# Mutations in a minibinder against the secreted effector protein pipB2

A methionine at the head of a proline-rich loop marked the binding site on the secreted effector protein pipB2 from Isosphaeraceae. The starting design, a three-helix minibinder of 66 residues, lay across this loop and a helical stretch of the target.

Target sequence, possibly a single domain: MTDKKPSPPGQRVDWRGADLRGVSLAGVSLENADLRAADLSNANLSSINLRYADLRGATLNGANLQNANLYGAKMQGVEAFQADLRGANLQMANLGGAYLEGAMMPAPAAKLGLKSPDPLETAQRKAKEALAEKGKPKGLEFGG

Starting binder: DDIEITDELIEFVKEFAEKSGDKALQRVAKRLAAKQEAGELDSEEAQQLLYQFIYKMISFIQEVLN

Co-folded model of the target and the binder:
Amino acid sequence: MTDKKPSPPGQRVDWRGADLRGVSLAGVSLENADLRAADLSNANLSSINLRYADLRGATLNGANLQNANLYGAKMQGVEAFQADLRGANLQMANLGGAYLEGAMMPAPAAKLGLKSPDPLETAQRKAKEALAEKGKPKGLEFGG
Amino acid sequence: DDIEITDELIEFVKEFAEKSGDKALQRVAKRLAAKQEAGELDSEEAQQLLYQFIYKMISFIQEVLN
Repeated sequence: MTDKKPSPPGQRVDWRGADLRGVSLAGVSLENADLRAADLSNANLSSINLRYADLRGATLNGANLQNANLYGAKMQGVEAFQADLRGANLQMANLGGAYLEGAMMPAPAAKLGLKSPDPLETAQRKAKEALAEKGKPKGLEFGG
Repeated sequence: DDIEITDELIEFVKEFAEKSGDKALQRVAKRLAAKQEAGELDSEEAQQLLYQFIYKMISFIQEVLN
């Protein structure tokens, strides 16, 4: 059975803003959970199932997320200072604005794209394109 | 799994960080350059710095091209 469908509404754990510092949820399933703004600092989340969970604005500082399943998780703005994400599945996760200083990250191969024969070269090319766009005011081009 | 960290990659990392104007990227690039000078580019620490750089670089790309 493939797990292609988003979780049904109405069966989500709702722990928005919860104080979960130092708890152990190792191996627990919190698929589709709403954990926005939850404080999971120093929690043991090893092997936790957080597929499609909403972690926007959550705090994961110092948390153990080794081998966690974060496929499709919304992680915009998470604080993950010194979090351990080795072995975690971050495919399809959104890390926009995340704070990752000191974190131990899984290899980014899936994030670099699976269909490119050289995903790092593809990312470098896109980075150069982004730098060229940043050098221009939006809607204005000097000299032209 | 591991990305081979070549001198050419380090030069790219330093140039991107500088041109991006992003202080977090510049800090990571500086630490990677220090690993290069120490001959430690095949260390676990260098790999982790590169991973953090790549995740932040992807975020920069998305912000600018979005």

All structures and effects on binding were computed predictions, not laboratory measurements. Each variant was built on and compared with the template, the best design up to that point.

## E to P at position 44 and K to L at position 56

The predicted effect of these mutations was highly favorable for binding, and both entered the template. In helix 3, binder E44 and K56 had formed salt bridges with target R86 and E101, respectively. P44 made no lasting contact, whereas L56 settled against target L95 and L100, suggesting that this patch suited a nonpolar partner. Helix 2 also gained contacts with target G97, Y99 and E101. Neither mutation was tested alone.

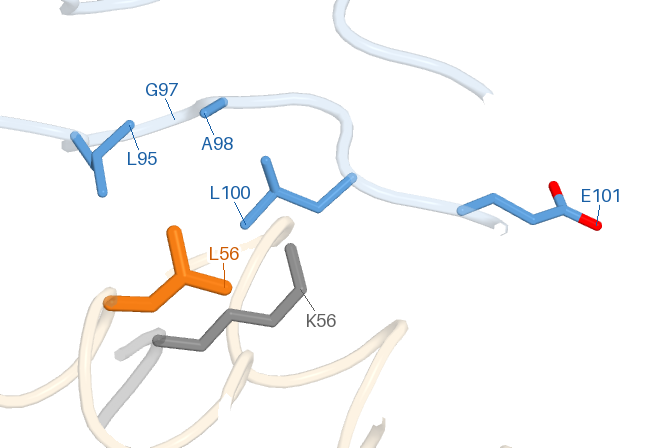
K to L at position 56, with the old side chain gray, the new one orange, and target residues including L95, L100 and E101 blue. These views use one predicted model apiece and draw its polar contacts as dashes; the text counts only contacts that most of the models share.

## Y to L at position 55 and V to Y at position 64

This pair amounted to a large predicted loss for binding. Binder Y55 had lain among target L90, L95, M105, P106, P108 and K111, hydrogen bonding to the P106 backbone, while V64 had met target A130, E133 and K134. The variant could not be placed reliably. Loss of the tyrosine's ring and hydroxyl, or crowding at 64, may have been responsible.

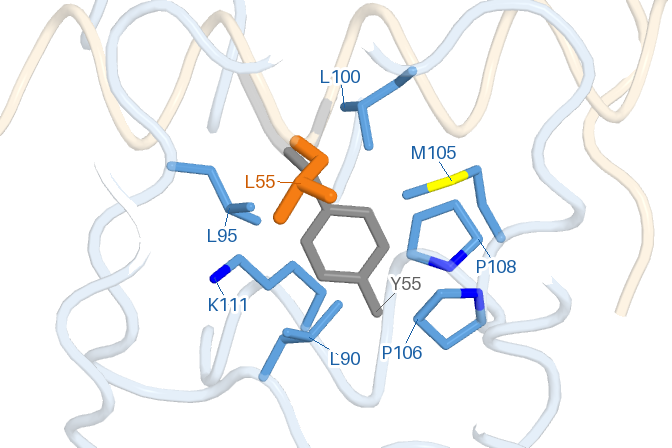
Y to L at position 55, with target L90, L95, M105 and P106.

## Q to Y at position 52 and F to L at position 60

In modelled binding, this variant greatly underperformed the template. Binder Q52 had hydrogen bonded to the backbone of target L100 and A103, and F60 had covered target A130 and L131. No dependable binding mode emerged. Tyrosine probably could not reproduce the amide's bonds, and leucine offered less surface than phenylalanine.

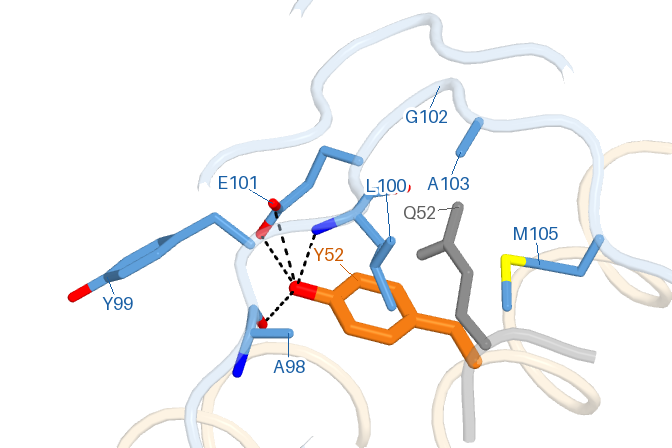
Q to Y at position 52, with target L100, A103 and M105.

## Y to W at position 51 and I to T at position 61

This variant was predicted to be a stronger binder and became the template. Both helix 3 positions kept their partners: target M105 through P108 for W51, and target K126, A127 and A130 for T61. The broader indole may have covered the proline-rich loop better, although its contribution was not isolated. Elsewhere, binder I54 gained target L120, while F12 lost target A127.

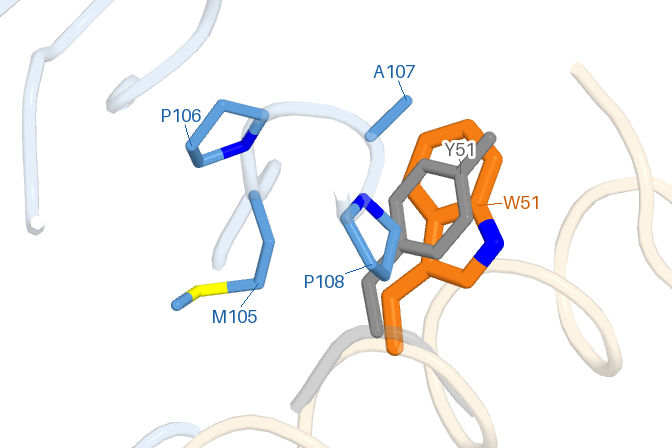
Y to W at position 51, with target M105 through P108.

## Q to W at position 48 and Q to I at position 62

The computed effect on binding was strongly unfavorable. Binder W48 kept target M104 and M105 and reached R86, but lacked the glutamine's hydrogen bond to the M105 backbone. Position 62 remained marginal. Binder W51 and I54 lost target P106 and P108, respectively, so the added bulk may have disturbed the fit along the loop.

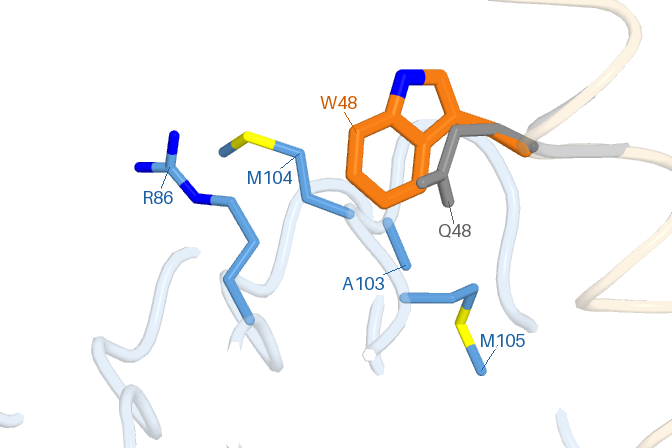
Q to W at position 48, with target R86, M104 and M105.

## L to D at position 56 and M to T at position 57

Together these represented a severe loss for predicted binding. Binder L56 had rested on target L95 and L100, and M57 on target A123 and A127. The variant's placement was uncertain. A carboxylate beside two leucines would be costly to bury, and threonine may have been too short to reach the alanines.

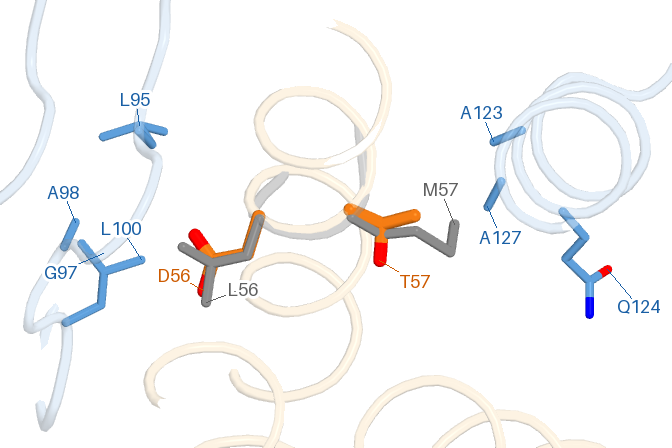
L to D at position 56 and M to T at position 57, laid onto the template's pose, with target L95, L100, A123 and A127.

## F to Y at position 60 and Q to N at position 62

The variant's expected binding fell short of the template's. Binder Y60 retained target A130 and L131 but lost K134, and N62 gave up a faint contact with target M92 and A93. Several contacts with the target's M105 loop also disappeared. The added hydroxyl may have been poorly suited to a largely nonpolar surface.

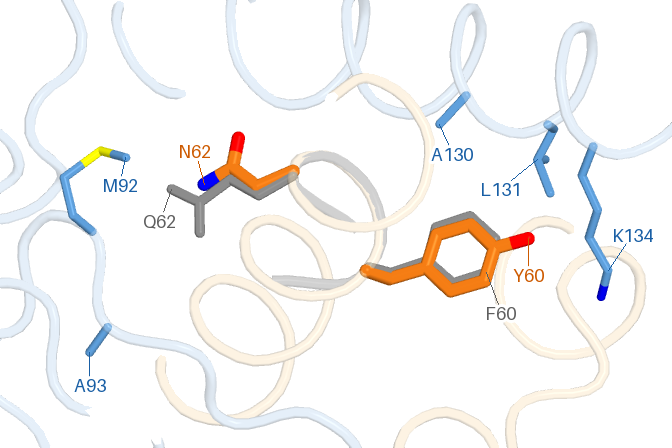
F to Y at position 60 and Q to N at position 62, with target M92, A93, A130, L131 and K134.

## F to V at position 60 and L to R at position 65

This variant was modelled as a much weaker binder. Binder F60 and L65 had held the end of helix 3 against the target helix between E129 and K134. In the variant the binder shifted, V60 had no stable partner, and R65 only grazed target Q76 and N94. Removing two large hydrophobic side chains probably released this end.

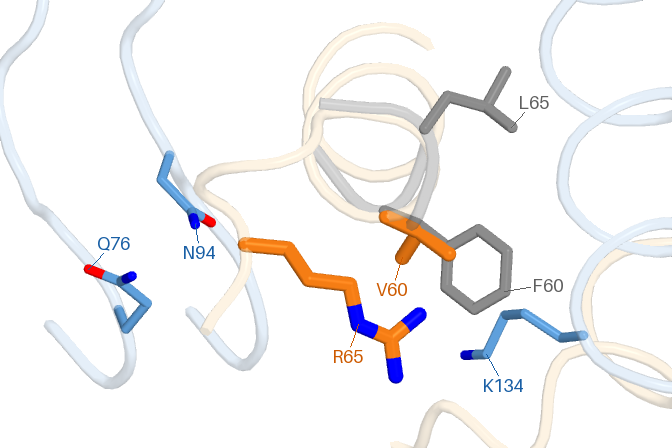
F to V at position 60 and L to R at position 65, with the old binder laid onto the new pose beside target Q76, N94 and K134.

## A to Q at position 24 and L to A at position 56

The predicted effect was highly unfavorable for binding. In helix 2, binder Q24 kept target G97 and added hydrogen bonds to the L95 and G97 backbone, but A56 no longer reached target L95 or L100. The new bonds apparently did not compensate for the lost nonpolar packing, though Q24 may have carried its own cost.

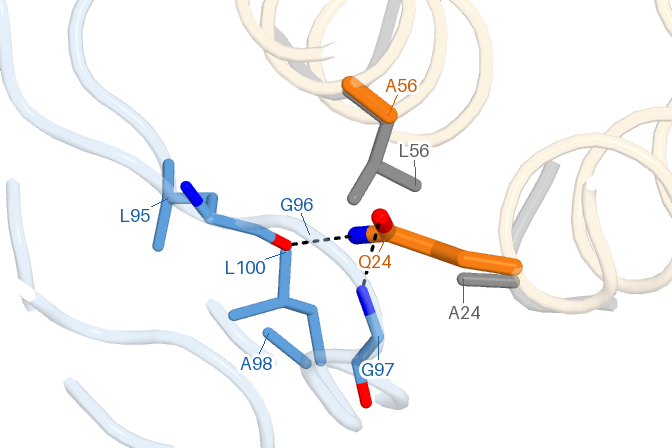
A to Q at position 24 and L to A at position 56, with target L95, G97 and L100.

## Q to R at position 52 and Y to R at position 55

The two arginines were a major loss for computed binding. Binder Q52 and Y55 had both combined packing on target M105 with hydrogen bonds to the loop backbone. No reliable complex was obtained, plausibly because two long cations fitted poorly among the loop's nonpolar side chains.

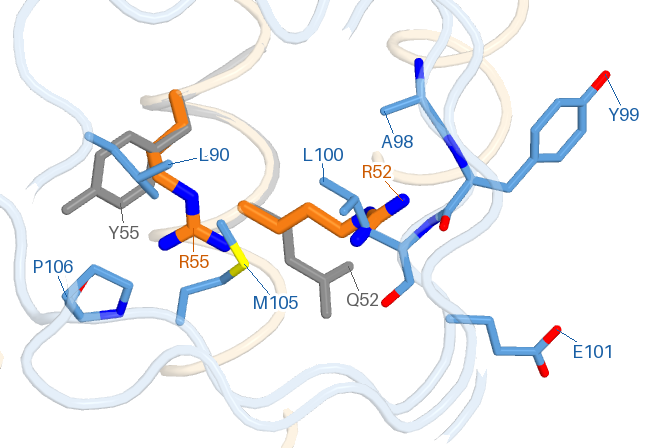
Q to R at position 52 and Y to R at position 55, laid onto the template's pose, with target L90, L100, M105 and P106.

## L to V at position 9 and F to Y at position 16

This variant underperformed the template in predicted binding. In helix 1, the shorter V9 lost target L120, and Y16 kept target A127 but lost L131. Binder F60 also parted from target A130 and L131, suggesting that helices 1 and 3 supported each other against the target helix.

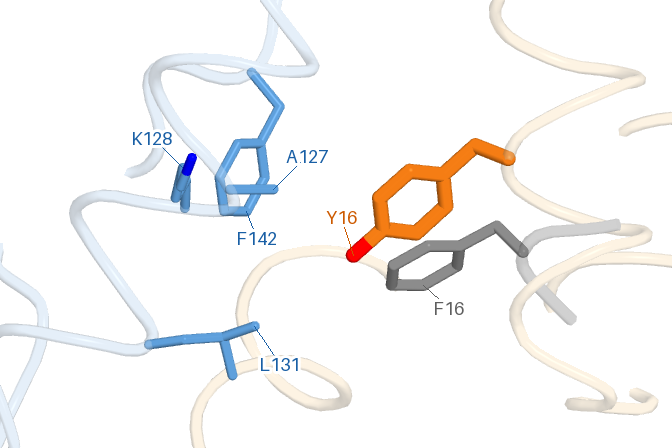
F to Y at position 16, with target A127, K128 and L131.

## S to E at position 20 and R to I at position 27

The resulting design was expected to be a far weaker binder. Binder S20 had made a backbone hydrogen bond to target K134, while R27 had bonded to the target's A98 backbone and leaned on Y99. The variant had no well-defined position. An isoleucine side chain cannot donate that bond, and glutamate may have disturbed the end of helix 1.

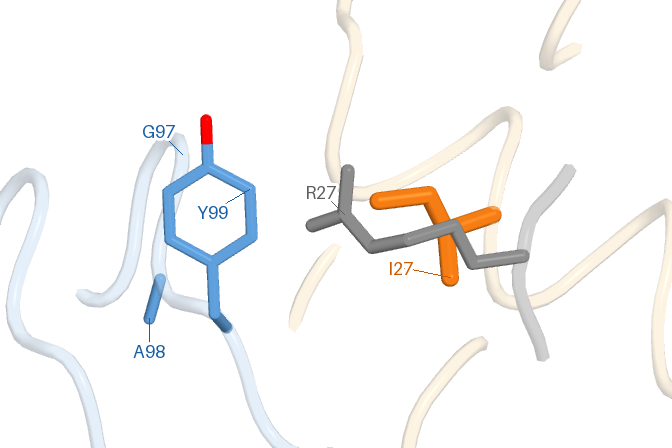
R to I at position 27, with target G97, A98 and Y99.

## S to N at position 59 and T to L at position 61

The modelled effect on binding was very unfavorable. Binder S59 had hydrogen bonded to the backbone of target L95, and T61 had faced target K126, A127 and A130. The new complex was too uncertain to interpret. Since isoleucine had been accommodated at 61, crowding by N59 was plausible, but leucine's different shape could also have mattered.

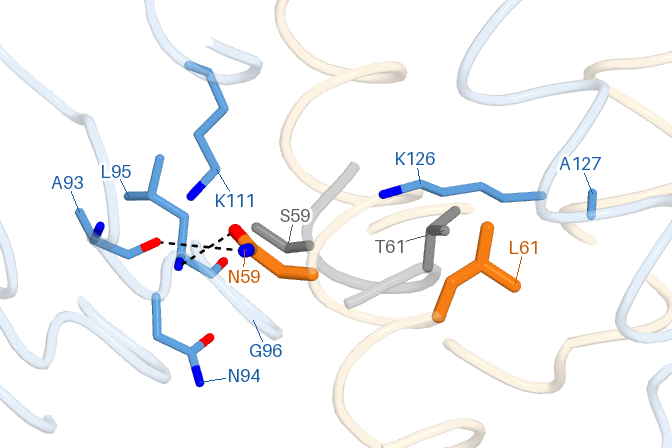
S to N at position 59 and T to L at position 61, with target N94, L95, K126 and A127.

## F to V at position 16 and I to M at position 58

These mutations brought a large predicted loss for binding. Binder V16 kept target L131 but lost A127, and position 58 exchanged packing against target L112 for a glancing contact with A123. The bond from binder S20 to target K134 also vanished. Looser packing at either mutated site could have contributed.

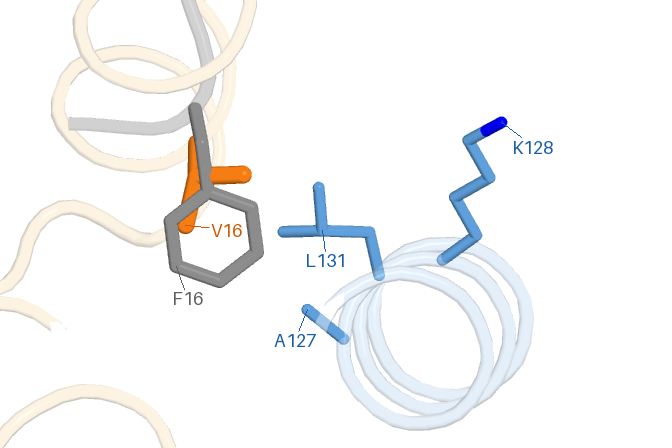
F to V at position 16, with target A127, K128 and L131.

## L to I at position 49 and Q to H at position 62

In computed binding, this variant outperformed the template and replaced it. Binder position 49 made no persistent target contact before or after, and H62 merely brushed target M92, where Q62 had brushed M92 and A93. Binder D1 lost target A107, and R31 lost a salt bridge with target E101. The contacts did not explain the gain.

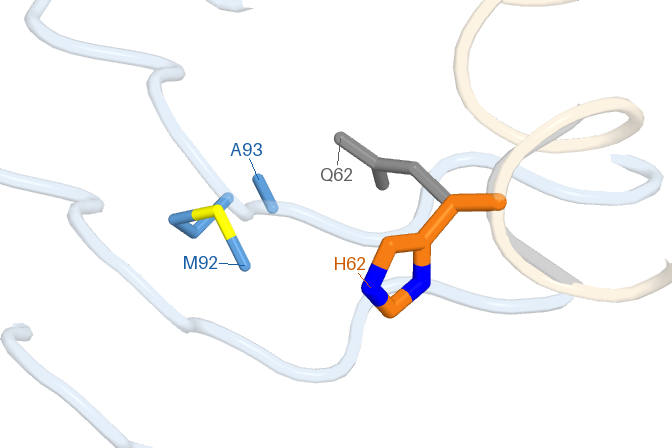
Q to H at position 62, with target M92 and A93.

## F to L at position 12 and F to L at position 16

The double leucine variant was predicted to bind much more weakly. Binder L12 kept target Q124 but lost K128, while L16 retained target A127 and L131. Farther away, binder W51 lost target P106 and P108 and gained L112. The aromatic rings may have supplied bulk that kept the whole bundle seated.

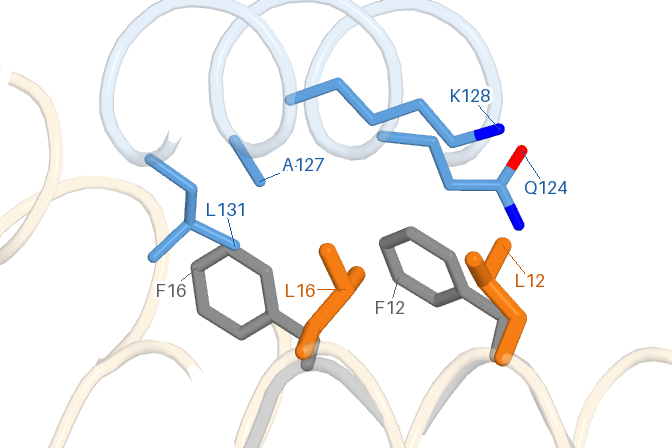
F to L at positions 12 and 16, with target Q124, A127, K128 and L131.

## The best design and the target's preferences

The best design carried P44, I49, W51, L56, T61 and H62. Its interface was confidently modelled, and its predicted binding was far better than that of the starting design.

Final binder: DDIEITDELIEFVKEFAEKSGDKALQRVAKRLAAKQEAGELDSPEAQQILWQFIYLMISFTHEVLN

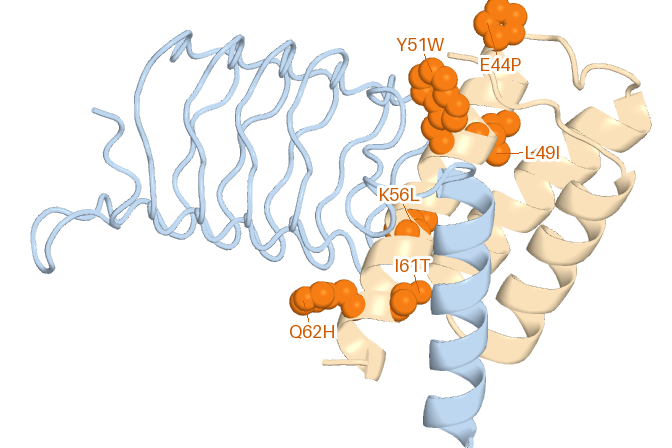
The final complex, with the target pale blue, the binder pale orange, and side chains that differ from the start as orange spheres.

The predictions favored a binder whose helix 3 engaged both the target's loops and its helix, although paired mutations left each single preference an inference. Against the loops, they favored aromatics at binder positions 51 and 55, leucine at 56, and hydrogen bonds to the target backbone from R27, Q48, Q52, Y55 and S59. Against the target helix from L120 to K134, they favored phenylalanine at binder positions 12, 16 and 60, nonpolar L9, M57 and L65, and compact residues at 61 and 64.

The changes to avoid, according to the predictions, were shrinking or hydroxylating those phenylalanines, placing charge on the nonpolar patches, and replacing the residues that bonded to the loop backbone.